# A nanobody against the strand and helix of a SWIM-type domain

A phenylalanine sat near the end of a strand, just before an acidic helix, on the target, a SWIM-type domain-containing protein. A nanobody covered this site, and a script made substitutions in it, each step starting from the best design so far, the parent. All structures and changes in binding were computed, and none was measured.

Target sequence: MNKDLDRIQSIVSEKRVKLHVFKPTQRKIWTVVGKGQEHWIDPDSNYCSCPGFYFGKLIGKTICYHLESAHLARHQNQVEEIVFSDDEFSDFLSGLIDDL

Starting nanobody: QVQLVESGGGVVQPGRSLRLSCAASGSIFRTITVGWYRQAPGKQRELVASITADGDYTNYADSVKGRFTISRDNSKNTMYLQMNSLKPEDTAVYYCYAYGFYRRRGGSLDFPEYWGQGTQVTVSS

A model of the two together, with the target as the first chain:
């Protein structure tokens, strides 16, 4: 049964892996639109803000399907990149932190 | 809700110019990044240009850099794409695109994403 594989492929093909680039500093924030909400991720350090990642780490899992989706999207060049101004960074980041 | 309506497409000869407009309904236009994507038959949709909410930063595909200029007029809730020196490979349906974030009361982020219906640009002799 490959429910996670189907889910990962859907996330990638629907462009739900987003890279937000803030200019001019070039700061970057990755998110994945999951079921019903946006998750903050860092695919370089294998971090995701979702409960599945947090509780999975406690039982020895290393990756959630959001992270798998981000890795696949980057490999397949299916990441949607959006540019924002640095003036928006503090509001964006504080909003993500408040959702954790 | 935001609706995006493109206009200004058409058929032109190579080397000519067109100006696309995207009119937005709704109050959040001033707070979101807007841009243009295009899709040629049999190809995937690609970013053409985008401009930040404040208008201070733009982004262009390499294939259009120097020929296309994106701008926005937040007082009219309208975005423009000036397309100069058009080439046959610019032939595509051009879509207005908007993406942003805003904080709902209570602290949650919302990430609105909107697409227009598309306008055809055809460059042929």
């Amino acid at each position: 049964m490959n429910k996670d594989l189907d889910r990962i492929q859907s996330i990638v093909s629907e462009k739900r892996v987003k890279l937000h680039v803030f200019k001019p500093t070039q700061r970057k924030i990755w998110t994945v639109v999951g079921k019903g909400q946006e998750h903050w991720i860092d695919p370089d350090s294998n971090y995701c803000s979702c409960p599945g990642f947090y509780f999975g780490k406690l039982i020895g899992k290393t990756i959630c399907y959001h992270l798998e989706s981000a890795h696949l999207a980057r490999h397949q060049n299916q990441v949607e990149e959006i540019v924002f101004s640095d003036d928006e960074f503090s509001d964006f980041l504080s909003g993500l932190i408040d959702d954790l | 809700q935001v609706q995006l309506v493109e206009s200004g497409g058409g058929v032109v000869q190579p080397g000519r110019s067109l100006r696309l407009s995207c009119a937005a309904s709704g109050s959040i236009f001033r707070t979101i990044t807007v841009g243009w994507y295009r899709q040629a038959p049999g190809k995937q949709r690609e970013l053409v240009a985008s401009i930040t909410a404040d208008g201070d930063y733009t982004n262009y595909a390499d294939s259009v850099k120097g020929r296309f200029t994106i701008s926005r007029d937040n007082s009219k809730n309208t975005m423009y794409l000036q397309m100069n020196s058009l080439k046959p490979e610019d032939t595509a349906v051009y879509y207005c695109y908007a993406y942003g974030f805003y904080r709902r009361r209570g602290g949650s982020l919302d990430f609105p994403e909107y697409w227009g219906q598309g306008t055809q640009v055809t460059v042929s002799s």

Numbering ran sequentially along each chain, with no antibody scheme.

## The strand around target F84

Step 1 was T33W+N59M, which was predicted to impair binding when introduced into this binder. In the parent, T33 of CDR1 lay against target I82 and hydrogen-bonded to the backbone of target V83, whose side chain met N59 of CDR2. The variant could not be placed reliably. Tryptophan may have been too bulky so near the strand, though the methionine could also have contributed.

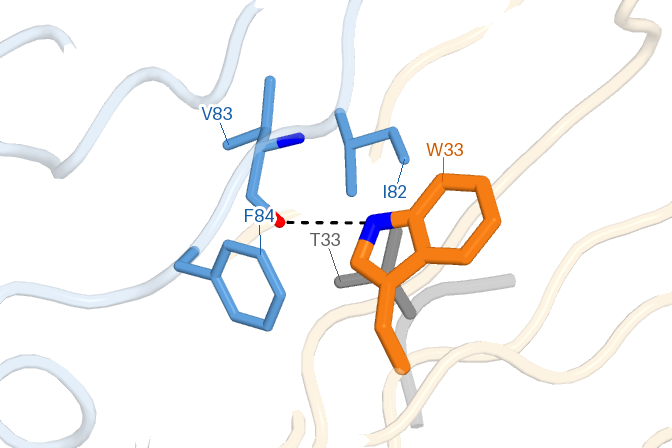
T33W beside target I82, V83 and F84, with the old side chain gray, the new one orange and target residues blue. In every panel, a dashed line is a polar contact in that particular model; the text follows the consensus of the predictions, so the two can differ.

Step 2 tried N59I+Y99Q: a much worse binder, by prediction. Binder Y99, in CDR3, had hydrogen-bonded to target H20 and nestled against H20, I82 and F84. No dependable complex emerged. Glutamine can form hydrogen bonds but has no broad ring to cover nonpolar neighbours, a plausible cost that could not be separated from N59I.

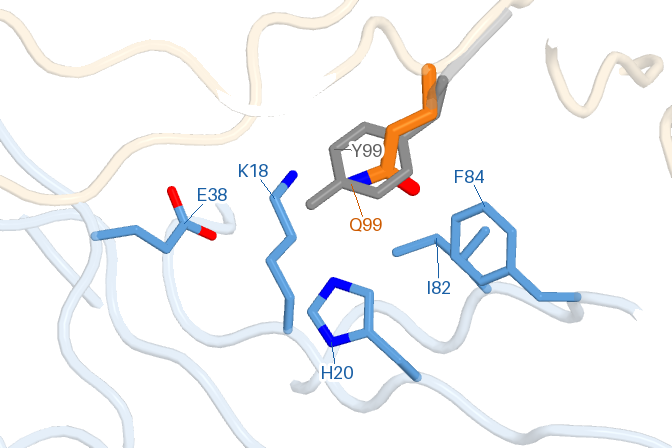
Y99Q laid onto the parent's pose, with target K18, H20, E38, I82 and F84.

For step 3, Y57Q+N59Y, the model expected binding to fall sharply. Binder Y57 had rested on target K23, P24 and S85, and tyrosine rings suit proline and the hydrocarbon stem of lysine. Removing that ring and crowding target V83 with another were both possible causes, but the variant's placement was too uncertain to tell. The starting design remained the parent.

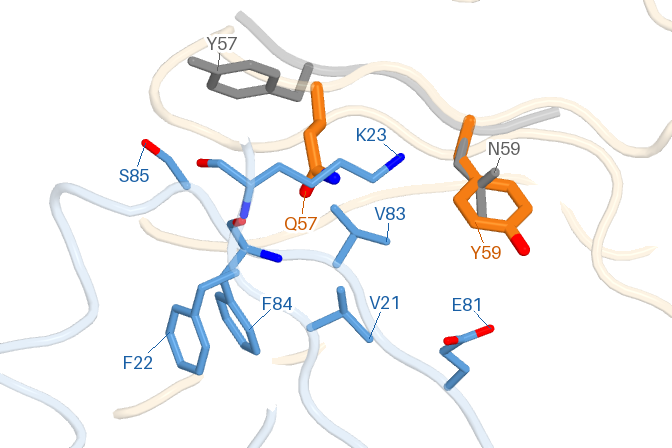
Y57Q+N59Y laid onto the parent's pose, near target K23, V83, F84 and S85.

## The helix and the loops facing it

In step 4, the T33A+F101W+R105P+S108G form was predicted to grip the target more tightly, and it became the parent. Binder W101 kept the phenylalanine's contacts with target F84, E88, D91 and F92 and added a hydrogen bond to E88, which the indole NH makes possible. Binder A33 gave up the threonine's contacts and settled against target F84. P105 had no lasting contact, and G108 only grazed the target.

Elsewhere, binder R103 reached target G95 and binder R104 paired with target D99, while binder D54 lost its hydrogen bond to target S85. The tryptophan offered an appealing explanation, but the gain belonged to the set.

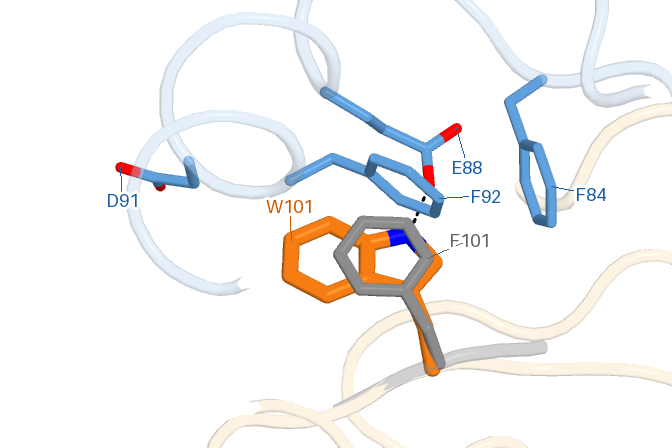
F101W among target F84, E88, D91 and F92.

Step 5, variant R30K+F111G, gave a large predicted loss of affinity. Binder R30 had made no sustained contact, whereas F111 had lain against target H20, E38 and F92. The variant found no convincing placement. Glycine removes the whole side chain and loosens the backbone, making it the likelier culprit.

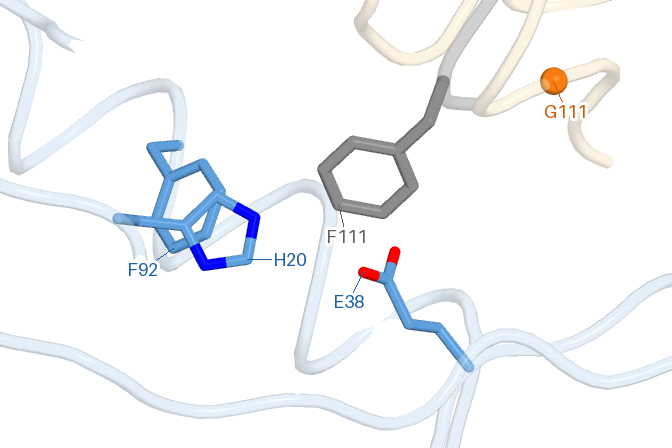
F111G near target H20, E38 and F92.

In step 6, the binder with A53S+D110G was predicted to outbind the parent, and it was carried forward. Neither position had held a steady contact, but the hydroxyl of binder S53 now hydrogen-bonded to target E88. G110 stayed out of contact, though shedding a negative charge may have helped near an acidic surface.

Binder D54 regained its bond to target S85, and binder Y99 reached target K18. Binder R104 switched its salt bridge from target D99 to E38, and a backbone hydrogen bond from binder T58 to target K23 disappeared.

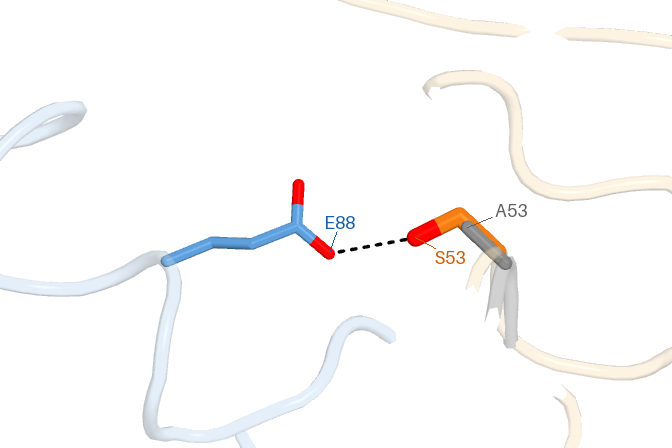
A53S beside target E88.

Step 7 introduced A33N+R103A+G106N+L109G, which was predicted to impair binding severely. Binder R103 had hydrogen-bonded to target S94 and the backbone of D91, while binder L109 covered target F92, G95 and L96. A glycine in a helix leaves a shallow patch that leucine can fill. Their short replacements only brushed target D98 and D99, N33 merely skimmed the strand, and N106 made no lasting contact.

The nanobody shifted, gaining some framework and CDR2 contacts, but its W101 lost target F84 and the bond to E88. Losing the hold on the helix probably mattered most.

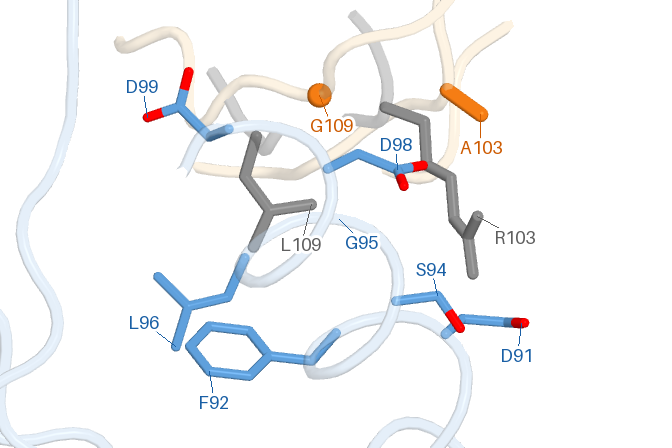
L109G and R103A along target D91, F92, S94, G95, L96, D98 and D99.

## Behind the contact surface and along CDR3

Step 8 tried I32L: a better binder in the prediction, and the next parent. Neither residue at this CDR1 position touched the target steadily. Binder T58 recovered its backbone bond to target K23, while binder S53 and D54 lost their bonds to target E88 and S85. These contacts did not explain the gain, although leucine may have seated the loop differently.

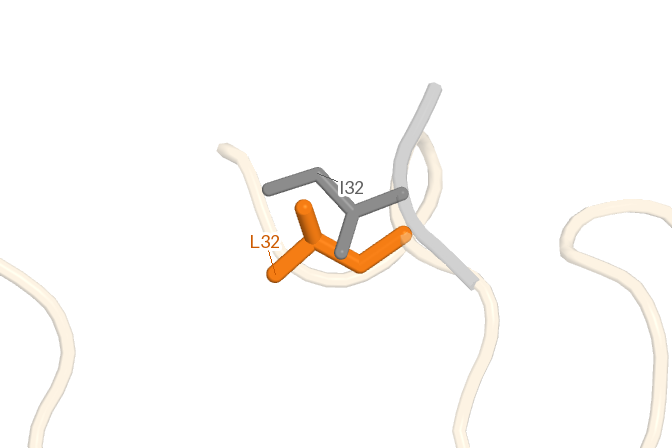
I32L, with no target residue close enough to be drawn.

For step 9, Y97R+L109P, the model expected a steep fall in binding and offered no trustworthy complex. Binder Y97 had only lightly touched target K18, E80 and I82, while L109 had covered target F92, G95 and L96. Proline has less reach than leucine and restricts the backbone, so it may have disrupted that patch. Arginine near target K18 could also have been costly.

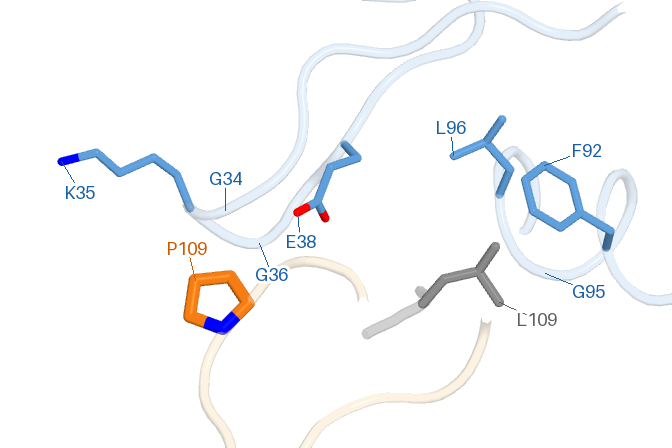
L109P laid onto the parent's pose, near target E38, F92, G95 and L96.

In step 10, the A33V+R104S+G107M+F111N form was predicted to grip far less tightly. Binder F111 had by then spanned target T31, V33, E38 and F92, and N111 kept none of them. S104 and M107 lost their predecessors' faint contacts, while binder V33 added target I82 to F84.

The pose moved. CDR2 recovered bonds to target E88 and S85 but lost the one to K23, while binder Y99 lost target K18 and binder W101 its bond to E88. As in step 5, the missing ring at 111 was the leading suspect.

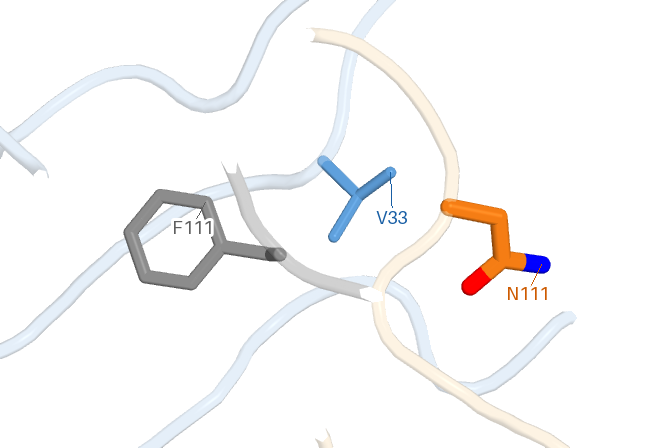
F111N near target V33, with the parent laid onto the new pose.

Step 11, variant D54R+F111Y, came out near parity in predicted affinity, and the parent was kept. Binder D54 had sat close to the like charge of target D87, and R54 turned this into a salt bridge. Y111 preserved the phenylalanine's contacts, suggesting that the site tolerated a ring with a hydroxyl. Binder R103 lost its bond to target S94. Better charge pairing brought no net gain, perhaps because exposed salt bridges compete with water or because other changes offset it.

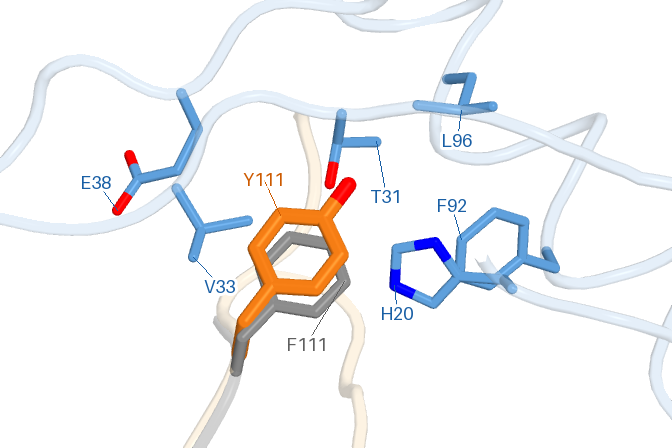
F111Y among target H20, T31, V33, E38, F92 and L96.

In step 12, the binder with R103V+G108S was predicted to underperform the parent by a wide margin. Binder R103 had combined hydrogen bonds to target D91 and S94 with a salt bridge to D98. Valine, short and uncharged, kept none of this, and S108 only grazed target D99. Binder Y99, L109 and F111 also lost target K18, F92 and V33 respectively, suggesting a wider loosening of CDR3.

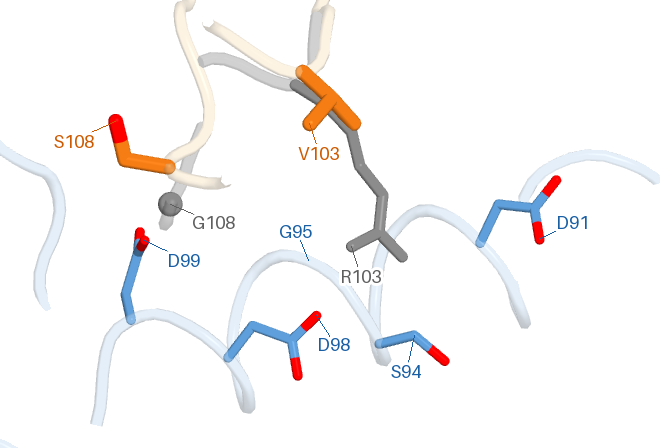
R103V+G108S beside target D91, S94, G95, D98 and D99.

## Where strand and helix meet

Step 13 introduced W101S alone, and it was predicted to impair binding severely. Binder W101 had bridged target F84 on the strand and E88, D91 and F92 on the helix. With serine, no reliable arrangement was found. A small hydroxyl side chain cannot fill that space, and this single substitution showed directly how much the prediction depended on position 101.

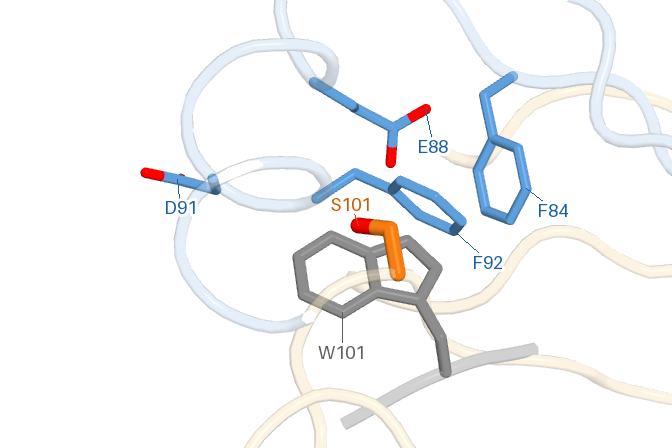
W101S among target F84, E88, D91 and F92.

Step 14 tried Y99H+G100P: a far worse binder by prediction, with no credible placement. Binder Y99 had touched target K18, H20, I82 and F84 and hydrogen-bonded to H20. Histidine keeps a ring but is shorter and more polar. Binder G100 had no steady contact, yet proline there could have distorted the backbone between Y99 and W101.

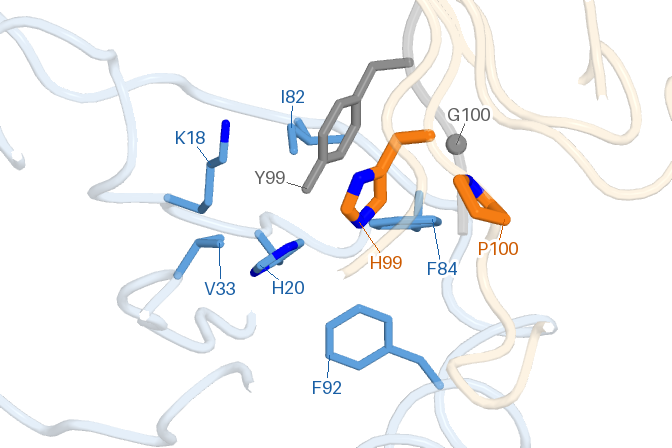
Y99H+G100P near target K18, H20, V33, I82, F84 and F92.

For step 15, D56A+W101F+R103S+G108S, the model expected binding to fall. Binder F101 kept the tryptophan's packing but not its bond to target E88, and S103 lost the arginine's hold on the helix. A56 brushed target S85, and S108 leaned on target D99. Binder D54 regained its bond to target S85, while binder A33 and T58 lost target F84 and K23.

The loss was milder than in step 12, which also removed R103 and carried G108S. The contacts did not settle why.

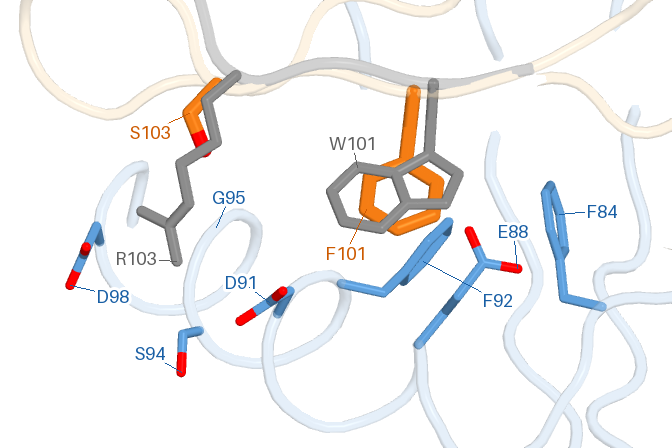
W101F and R103S beside target F84, E88, D91, F92, S94, G95 and D98.

In step 16, the S53D+Y99V+R104Y+G108P form was predicted to grip much less tightly, and its position on the target was unresolved. Valine lacked both the reach of binder Y99 and its hydroxyl for target H20. Binder S53, R104 and G108 had made only glancing contacts, but D53 may have brought a repelling charge near target E88, and P108 may have strained the loop.

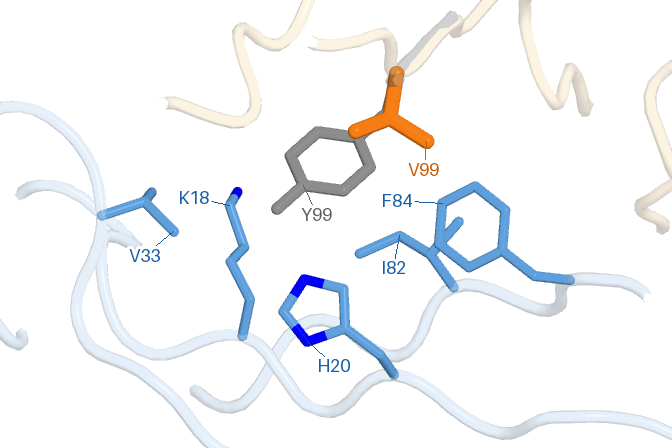
Y99V laid onto the parent's pose, with target K18, H20, V33, I82 and F84.

## The assembled interface

The best design came from step 8 and carried I32L+T33A+A53S+F101W+R105P+S108G+D110G. It was predicted to bind far better than the starting nanobody, with moderate confidence in the modelled interface.

Final nanobody: QVQLVESGGGVVQPGRSLRLSCAASGSIFRTLAVGWYRQAPGKQRELVASITSDGDYTNYADSVKGRFTISRDNSKNTMYLQMNSLKPEDTAVYYCYAYGWYRRPGGGLGFPEYWGQGTQVTVSS

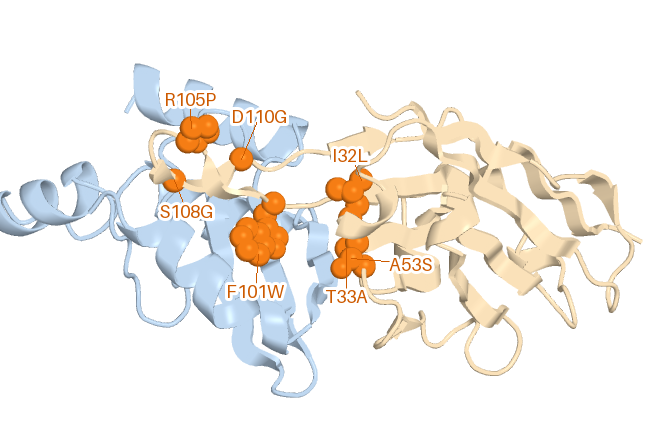
The final complex, with the target pale blue, the binder pale orange and side chains that differ from the start shown as orange spheres.

## What this target wanted

The predictions favored aromatic side chains in CDR3 around target F84 and F92. Binder position 101 had the clearest need for a large ring, with tryptophan also able to bond to target E88. Tyrosine suited binder position 99, against target H20 and I82, and phenylalanine or tyrosine suited 111. Along the helix, the predictions favored binder L109 over target G95 and L96, and binder R103 reaching target S94 and D98. On the strand side, the best design had a small A33 and retained Y57 and N59, with L32 helping without direct contact.

Apart from W101S and I32L, these lessons came from combined substitutions and remained inferences. The changes to avoid were shrinking the aromatic residues, shortening R103 or L109, and probably adding bulk at binder positions 33 or 59. An extra salt bridge at the rim was not enough to raise predicted affinity.